The binder in these designs, an antibody Fv, covers a largely helical surface, edged by loops, on a glutathione S-transferase from the NPAAA clade. All structures and binding outcomes here come from computation, not measurement.

Target: MEFFLYDGERQERAIKESLETLRVIENQSGLSEKMFISGNTIGLADIALGWVAHILPVMEEIVGVKFITIDAFPNLHSWMKNFLEIPAVKDNLPPHELLVEYYREKRKVFLAMAFHHHHHH

Starting binder: VH: EVQLVQSGAEVKKPGESLKISCQAFGYPYFDYLTEWIRQMPGQGLEWIGLILIFFGLSNYNENFKGQATLSADKSSSTAYLQWSSLKASDTAMYFCARTEFFFFFELHFDYWGQGTMVTVSS VL: DVVMTQTPLSLPVTPGEPASISCTSGQSVKESFLFSYVHWYLQKPGQSPKLLIYKVSNRASGVPDRFSGSGSGTDFTLKISRVEAEDVGVYFCSQTSLFSPTFGQGTKLEIK

Folding the sequences together gives this model.
């Protein structure tokens, strides 16, 4: 998301927008009544949000923010746990340190490109 | 360099099955969804479904459930499309494409395979 | 499924002149509505489609600035400020409502 691709004031605005989007999902997904967004089994919407379960925590660590807490987003938090316990997911999850290293380097490239372009003019 | 390389053209008869492949190069595919899209001759594009290769999780366009099956081999970074009981109307160019998982909600296909022509005729 | 309707379906253009392609959805495609976006692809003769414009107005890497996208709600437009011979091919719009992509019928751009 944009909070990961920028810093400064643009990053702060992106953090606010990301929280608003997550609030919409939390309140409108129906997860208070279901294990998964699509019901009792995984559907397309759950696959689409799978990055929330396994990538978002990595990005939060790198940027130093915390979006998904049990207090603020109990339904999303519960969904994340259910998604990560799917055997196909659980058995294939990459090591956390590998993901942190990968996304840290990816972010450096994006920040360098944005800084160079911005200061050229 | 990012590439998706698909298996070669196939000529089939009605009722036969199909299995075509899409091998990923130059990117860590755990970050990407592999999409399948087909194009009948002289016509537009139809989305078939997607697979998250790393987890083996897949989903389908409702119009192709029961006909299309998506699978993957993680060790070779290869996605497969299988089609049961082909009909002449399944004659099409079959493409694989990728969507970056980070941008999944955008669902833009930034790189495409070269296509696999599948001809179904008696 | 959201139906995307393109006009025109055939677009003959003289080199150096502008071109415009319209894409209309049967339902409103809003960025805040279930993660829906509109994208544009170009399929040159004998090639795979390539991403041209993503999220309505953003040019993909390597796409010349003579290509621009705009629109909101149900109406979206791709413009080419000056058509070149290399721009021939079929242009497709797409949308991603509920994570099920659908495509317009395609617009074949040809040199007169």
């Amino acid at each position: 998301m944009e909070f990961f691709l920028y810093d400064g004031e643009r990053q702060e605005r992106a953090i606010k927008e990301s929280l608003e989007t997550l609030r919409v999902i939390e309140n409108q997904s129906g997860l208070s009544e279901k294990m998964f967004i699509s019901g009792n089994t995984i559907g397309l919407a759950d696959i689409a949000l799978g990055w929330v379960a396994h990538i978002l925590p990595v990005m939060e660590e790198i940027v130093g923010v915390k979006f998904i807490t049990i207090d603020a987003f109990p339904n999303l938090h519960s969904w994340m746990k259910n998604f990560l316990e799917i055997p196909a997911v659980k058995d294939n999850l990459p090591p956390h340190e590998l993901l942190v290293e990968y996304y840290r380097e990816k972010r450096k490239v994006f920040l360098a490109m944005a800084f160079h372009h911005h200061h050229h003019h | 360099e990012v590439q998706l390389v698909q298996s070669g053209a196939e000529v089939k008869k009605p009722g036969e099955s199909l299995k075509i492949s899409c091998q990923a190069f130059g990117y860590p595919y755990f970050d990407y969804l592999t999409e399948w899209i087909r194009q009948m001759p002289g016509q537009g594009l139809e989305w078939i479904g997607l697979i998250l290769i790393f987890f083996g999780l897949s989903n389908y366009n409702e119009n192709f459930k029961g006909q299309a099956t998506l699978s993957a081999d993680k060790s070779s970074s290869t996605a497969y499309l299988q089609w049961s009981s082909l009909k002449a109307s399944d004659t099409a160019m079959y493409f694989c494409a990728r969507t970056e998982f980070f941008f999944f909600f955008e669902l833009h296909f930034d790189y495409w395979g070269q296509g696999t022509m599948v001809t179904v005729s008696s | 499924d959201v139906v995307m309707t393109q006009t025109p379906l055939s677009l003959p253009v003289t080199p150096g002149e502008p071109a415009s392609i319209s894409c209309t959805s049967g339902q409103s495609v809003k960025e805040s509505f279930l993660f829906s976006y509109v994208h544009w692809y170009l399929q040159k003769p004998g090639q795979s489609p390539k991403l041209l414009i993503y999220k309505v107005s953003n040019r993909a890497s390597g796409v010349p600035d003579r290509f621009s996208g705009s629109g909101s709600g149900t109406d979206f437009t791709l413009k080419i400020s000056r058509v070149e011979a290399e721009d021939v091919g079929v242009y497709f719009c797409s949308q991603t409502s509920l994570f099920s992509p659908t495509f317009g019928q395609g617009t074949k751009l040809e040199i007169k």

Numbering is sequential along each chain. Binder residues are marked heavy or light; unmarked residues are the target's. The starting binder, our initial running best, cannot be placed reliably on the target, so its contacts are unknown.

## Design 1

What happens with heavy L50Y/N59L/F105V, two changes in CDR-H2 and one in CDR-H3?

Result: The design is predicted to bind more weakly. Its placement stays uncertain, so contacts offer no explanation.

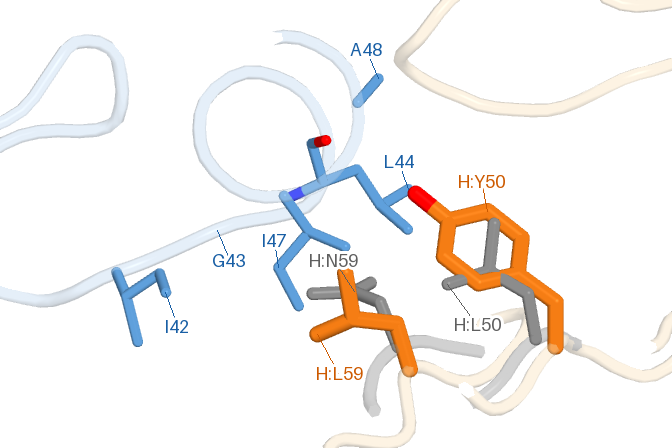
Heavy N59L/L50Y near Leu44 and Ile47, with old side chains gray, new ones orange and target residues blue. Dashes in these pictures mark polar contacts in a single prediction; the discussion ignores those that don't recur across predictions.

## Design 2

What about heavy P28V/F55I/F105W, one change in each heavy-chain CDR?

Result: Predicted affinity is about the same, still without a dependable binding mode. The start remains the running best.

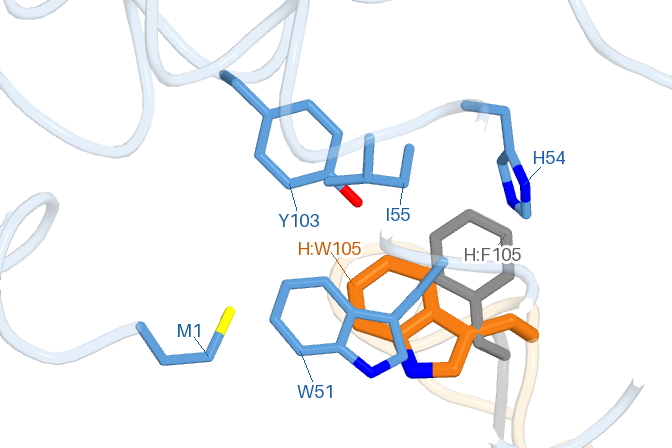
Heavy F105W near Met1, Trp51 and His54, with the old binder overlaid on the new pose.

## Design 3

How does heavy F54G/F55Y/L57V/E100P fare, reshaping CDR-H2 and putting proline into CDR-H3?

Result: The calculation disfavors it, and the interface is too uncertain to say why.

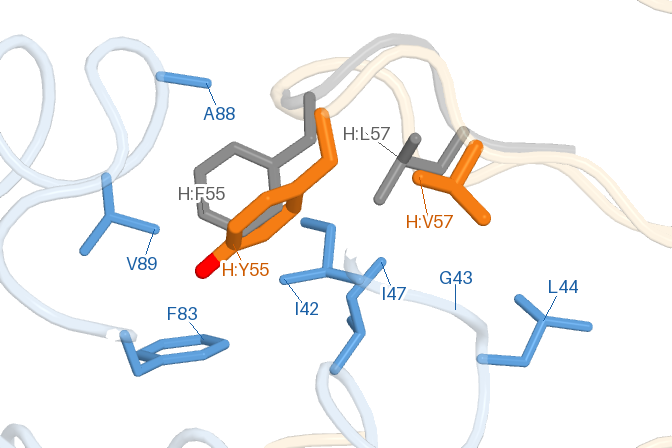
Heavy F55Y/L57V near Ile47, Phe83 and Val89, with the old binder overlaid on the new pose.

## Design 4

Suppose heavy P28T/L57V is combined with light F99L, which removes a ring from CDR-L3?

Result: This is a poorer predicted binder, again with no trustworthy contacts to interpret.

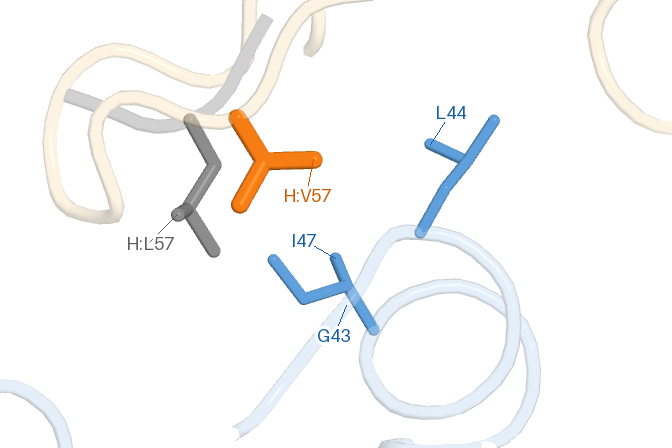
Heavy L57V near Gly43, Leu44 and Ile47, with the old binder overlaid on the new pose.

## Design 5

What does light S100G do alone, removing a small polar side chain from CDR-L3?

Result: Predicted affinity is far higher, and this becomes the running best. The binder now has a defined position, with light Gly100 grazing Leu44. So faint a contact hardly explains the gain; glycine's backbone freedom may help the loop settle.

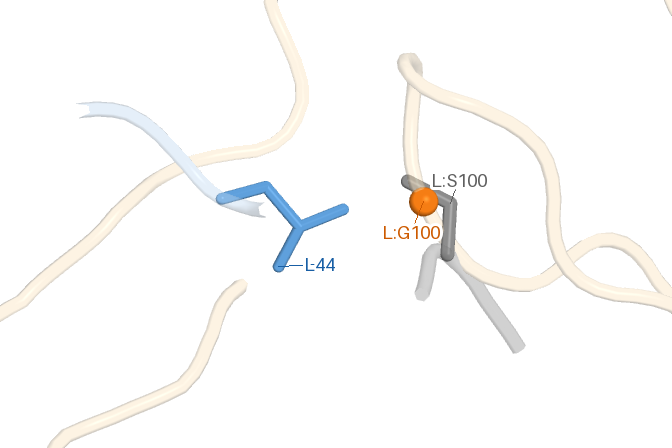
Light S100G beside Leu44.

## Design 6

Heavy Phe54 lies against Asn92 and Pro94, and heavy Phe55 against His54, Ala88, Val89, Asn92 and Leu93. Light Glu31 has no lasting contact, while light Gly100 grazes Leu44. What follows from heavy F54G/F55Y with light E31N/G100S?

Result: We expect a weaker binder. It shifts, and heavy Tyr55 hydrogen-bonds to His54, but heavy Gly54 loses Pro94 and neither new light residue engages. The missing ring or the restored serine could be responsible.

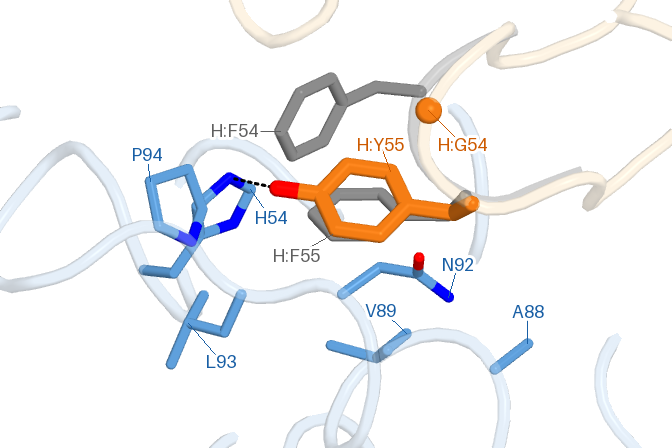
Heavy F55Y/F54G near His54, Asn92 and Pro94.

## Design 7

Heavy Phe105 has no consistent partner on the target. Does heavy F105S matter?

Result: Predicted affinity is essentially unchanged, and the change is not kept. Serine finds no partner either, and although some contacts rearrange elsewhere, the ring appears dispensable in this binding mode.

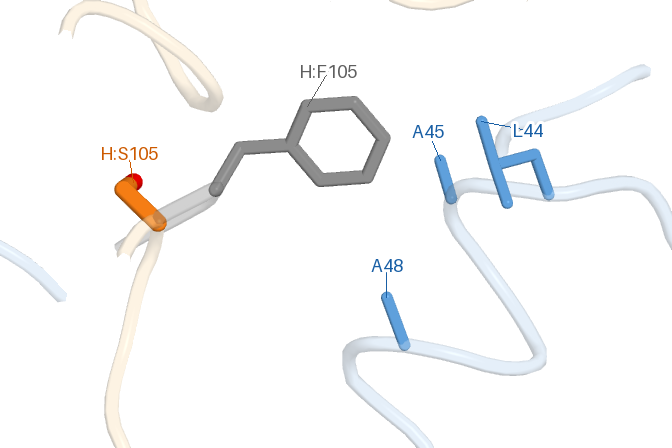
Heavy F105S near Leu44, Ala45 and Ala48.

## Design 8

Heavy Phe55 occupies the patch around Val89, heavy Asn59 meets Gly43 and Leu44, and light Ser32 skims Gln28. How do heavy F55E/N59Y and light S32K compare?

Result: The calculation disfavors them. Heavy Glu55 hydrogen-bonds to His54 and reaches Phe83 but loses Ala88, Asn92 and Leu93. Heavy Tyr59 adds Ile47, and light Lys32 makes no regular contact. Placing a charge in a mostly nonpolar patch is one plausible cost.

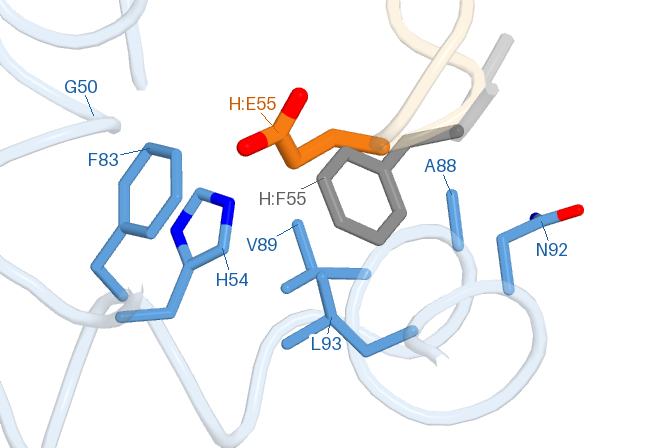
Heavy F55E near His54, Phe83 and Val89.

## Design 9

Heavy Phe30 touches Leu99 and Tyr103; heavy Asp31 hydrogen-bonds to Tyr103 and forms a salt bridge with Lys106. Heavy Asn59 meets Gly43 and Leu44, and heavy Leu107 brushes Leu44 and Ala48. What comes of heavy F30V/D31P/N59A/L107F?

Result: The design is predicted to bind more tightly and becomes the running best. Heavy Val30 and Pro31 give up those contacts, while heavy Ala59 and Phe107 rest on Leu44. The binder repositions, bringing heavy Leu52 onto Ile47 and heavy Phe101 onto Leu5 and Phe110. Better nonpolar packing may outweigh the lost polar bonds, though no single change can take the credit.

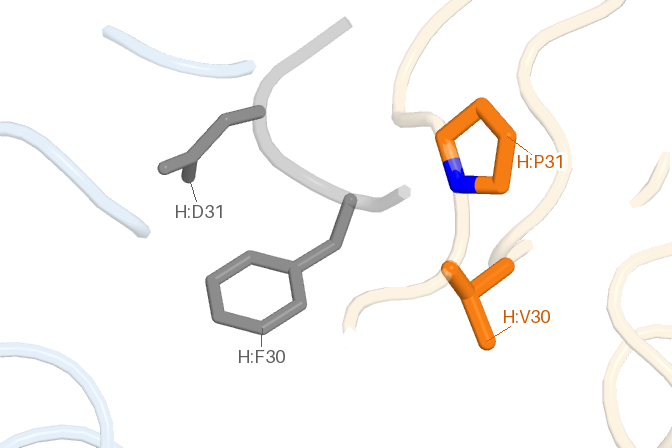
Heavy F30V/D31P, with the old binder overlaid on the new pose and no target residue close enough to draw.

## Design 10

Heavy Leu33 skims Ile47 and Ala48, heavy Phe107 covers Leu44, and light Phe33 spans Val24, Ile25, Gln28 and Ser29. What if we make heavy L33M/F107I and light F33L?

Result: Predicted affinity is lower. Heavy Met33 keeps the same faint contacts, but both replacements for phenylalanine lose hold of the target, suggesting that the smaller side chains fall short.

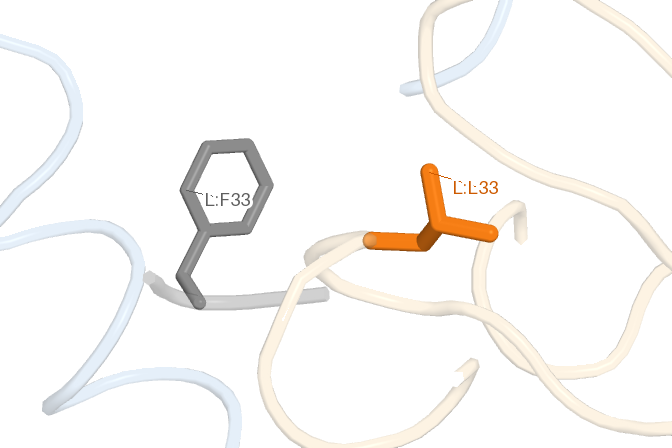
Light F33L, with the old binder overlaid on the new pose and no target residue close enough to draw.

## Design 11

Heavy Tyr29 and Tyr32 lack regular contacts, heavy Phe55 sits by Val89, and heavy Phe101 touches Met1, Phe4, Leu5, Met59, Tyr103 and Phe110. Where does heavy Y29M/Y32T/F55W/F101V lead?

Result: It is a far poorer predicted binder. Heavy Met29 and Thr32 remain unengaged, and heavy Trp55 keeps most of its patch, adding a hydrogen bond to the Asn92 backbone. Heavy Val101 reaches only Trp51, so vacating that hydrophobic cluster is the likeliest cost.

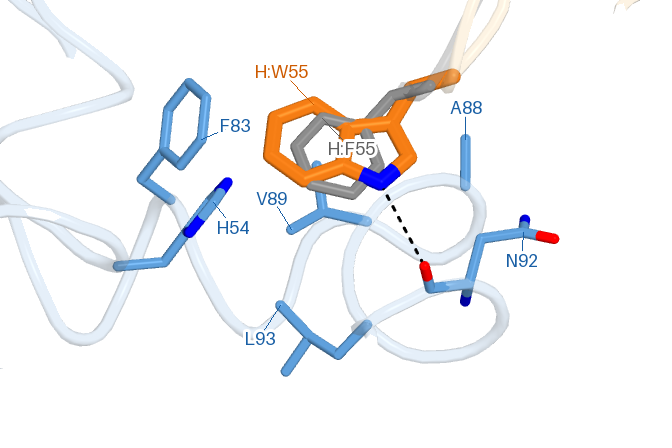
Heavy F55W near His54, Phe83 and Asn92.

## Design 12

Heavy Leu50 covers Leu44 and Ile47, heavy Ala59 meets Leu44, and light Phe35 grazes Val24. What is the effect of heavy L50V/A59L with light F35Y?

Result: The design is predicted to bind much more weakly. Heavy Leu59 adds Gly43 and Ile47, but heavy Val50 only brushes Leu44 and light Tyr35 disengages. Heavy Trp47, Leu52 and Leu57 also lose their contacts with Leu44 or Ile47, so the redistributed bulk probably spoils a shared fit.

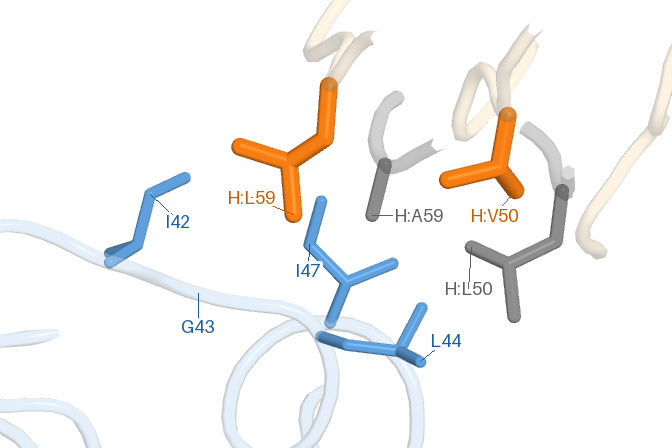
Heavy A59L/L50V near Gly43, Leu44 and Ile47.

## Design 13

Heavy Phe104 touches Ser18, Thr21, Leu22, Ile25 and Trp51. Light Val38 has no lasting contact, and light Gly100 grazes Leu44. How does heavy F104P with light V38L/G100S turn out?

Result: It is expected to be a stronger binder and becomes the running best. Heavy Pro104 rests on Met1 and Trp51, light Leu38 stays unengaged, and light Ser100 still grazes Leu44, so glycine is not essential here. As the binder shifts, heavy Phe102 takes over Leu5 and Phe110 and forms a backbone-to-backbone hydrogen bond with Met1. Proline may set CDR-H3 into this shape, though it is not tested alone.

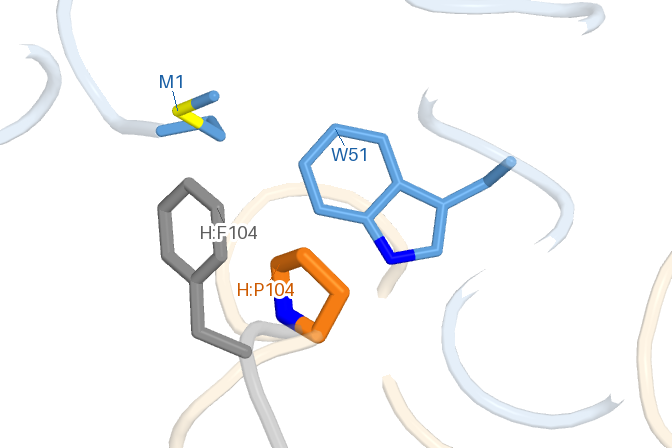
Heavy F104P near Met1 and Trp51, with the old binder overlaid on the new pose.

## Design 14

Heavy Leu52 meets Ile47, heavy Pro104 meets Met1 and Trp51, and light Leu98 skims Leu44. What do heavy L52I/P104L and light L98Y bring?

Result: The calculation strongly disfavors them, and the binder can no longer be placed reliably. Losing proline's constraint may contribute, but there are no dependable contacts to check.

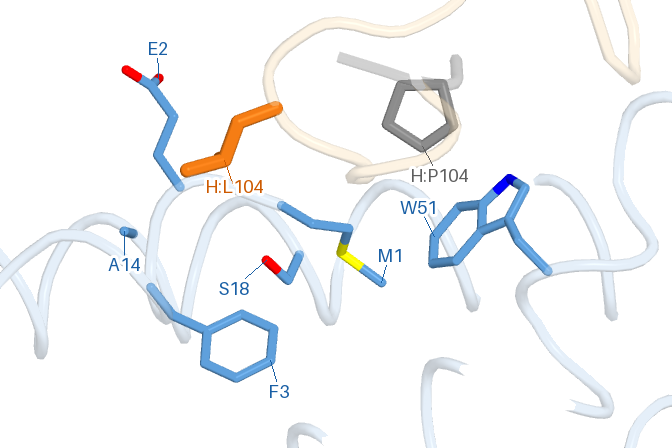
Heavy P104L near Met1, Glu2 and Trp51, with the variant overlaid on the earlier design's pose.

## Design 15

Heavy Leu50 covers Leu44 and Ile47, heavy Phe102 engages Met1, Leu5 and Phe110, and light Phe99 spans Leu44, Ala45, Ala48 and Leu49. What happens under heavy L50G/F102L and light F99I?

Result: Predicted affinity is lower. The binder moves, heavy Leu102 disengages, and heavy Gly50 and light Ile99 only brush Ile47 and Leu44, respectively. Thinner hydrophobic coverage at all three sites is the likely reason.

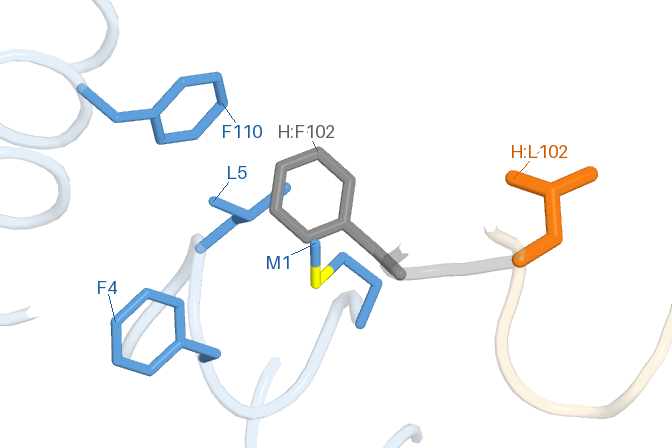
Heavy F102L near Met1, Leu5 and Phe110.

## Design 16

Heavy Leu52 meets Ile47, heavy Phe55 lies by Val89, heavy Phe101 touches Phe4, Met59 and Tyr103, and heavy Phe102 engages Met1, Leu5 and Phe110. How does heavy L52F/F55M/F101Y/F102L compare?

Result: We expect a much weaker binder. In a shifted arrangement, heavy Phe52 only skims Ile47 and His54, heavy Met55 keeps just His54 and Val89, and heavy Leu102 just Met1. Heavy Tyr101 relocates and hydrogen-bonds to the backbone of Ile47 and Trp51, which apparently cannot repay the lost packing.

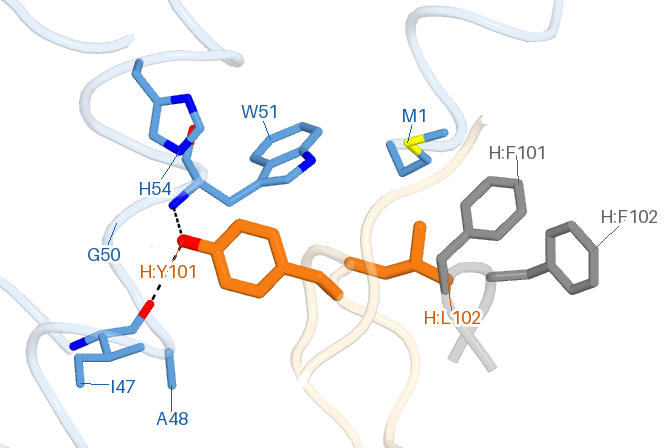
Heavy F101Y/F102L near Met1, Ile47 and Trp51, with the old binder overlaid on the new pose.

## What the target wants

Design 13 is the overall best, a far better predicted binder than the start, with a confidently modelled interface. It carries heavy F30V/D31P/N59A/F104P/L107F and light V38L.

Final binder: VH: EVQLVQSGAEVKKPGESLKISCQAFGYPYVPYLTEWIRQMPGQGLEWIGLILIFFGLSAYNENFKGQATLSADKSSSTAYLQWSSLKASDTAMYFCARTEFFFPFEFHFDYWGQGTMVTVSS VL: DVVMTQTPLSLPVTPGEPASISCTSGQSVKESFLFSYLHWYLQKPGQSPKLLIYKVSNRASGVPDRFSGSGSGTDFTLKISRVEAEDVGVYFCSQTSLFSPTFGQGTKLEIK

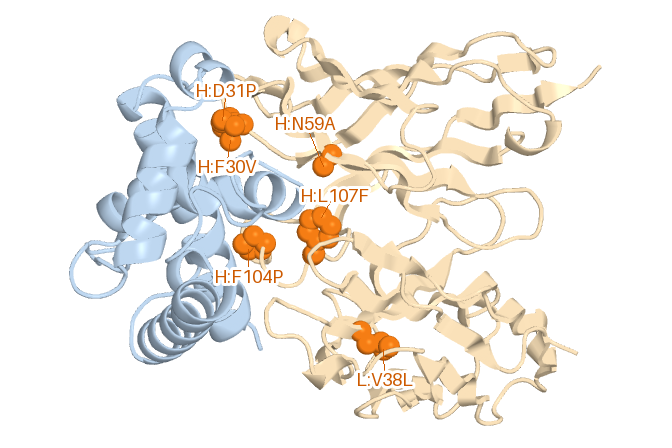
The whole final complex, with the target pale blue, the binder pale orange and side chains that differ from the start as orange spheres.

The predictions favor broad nonpolar coverage, although most changes come in groups, so individual preferences are inferences. Around Leu44 and Ile47, they favor leucine at heavy 50 and 52, a small alanine at heavy 59 and phenylalanine at light 99. The Val89 patch suits phenylalanine at heavy 55, with heavy Phe54 beside it on Pro94.

In CDR-H3, phenylalanines at heavy 101 and 102 cover Phe4, Leu5, Met59, Tyr103 and Phe110, while proline at heavy 104 sits against Met1 and Trp51. Heavy Phe105, dispensable earlier, now also meets those last two residues, and joins light Leu34 and Phe35 around Ile25.

The calculations argue against shrinking the side chains at heavy 50, 101 and 102, adding bulk at heavy 59, or trading hydrophobic contact for a new hydrogen bond or a charge.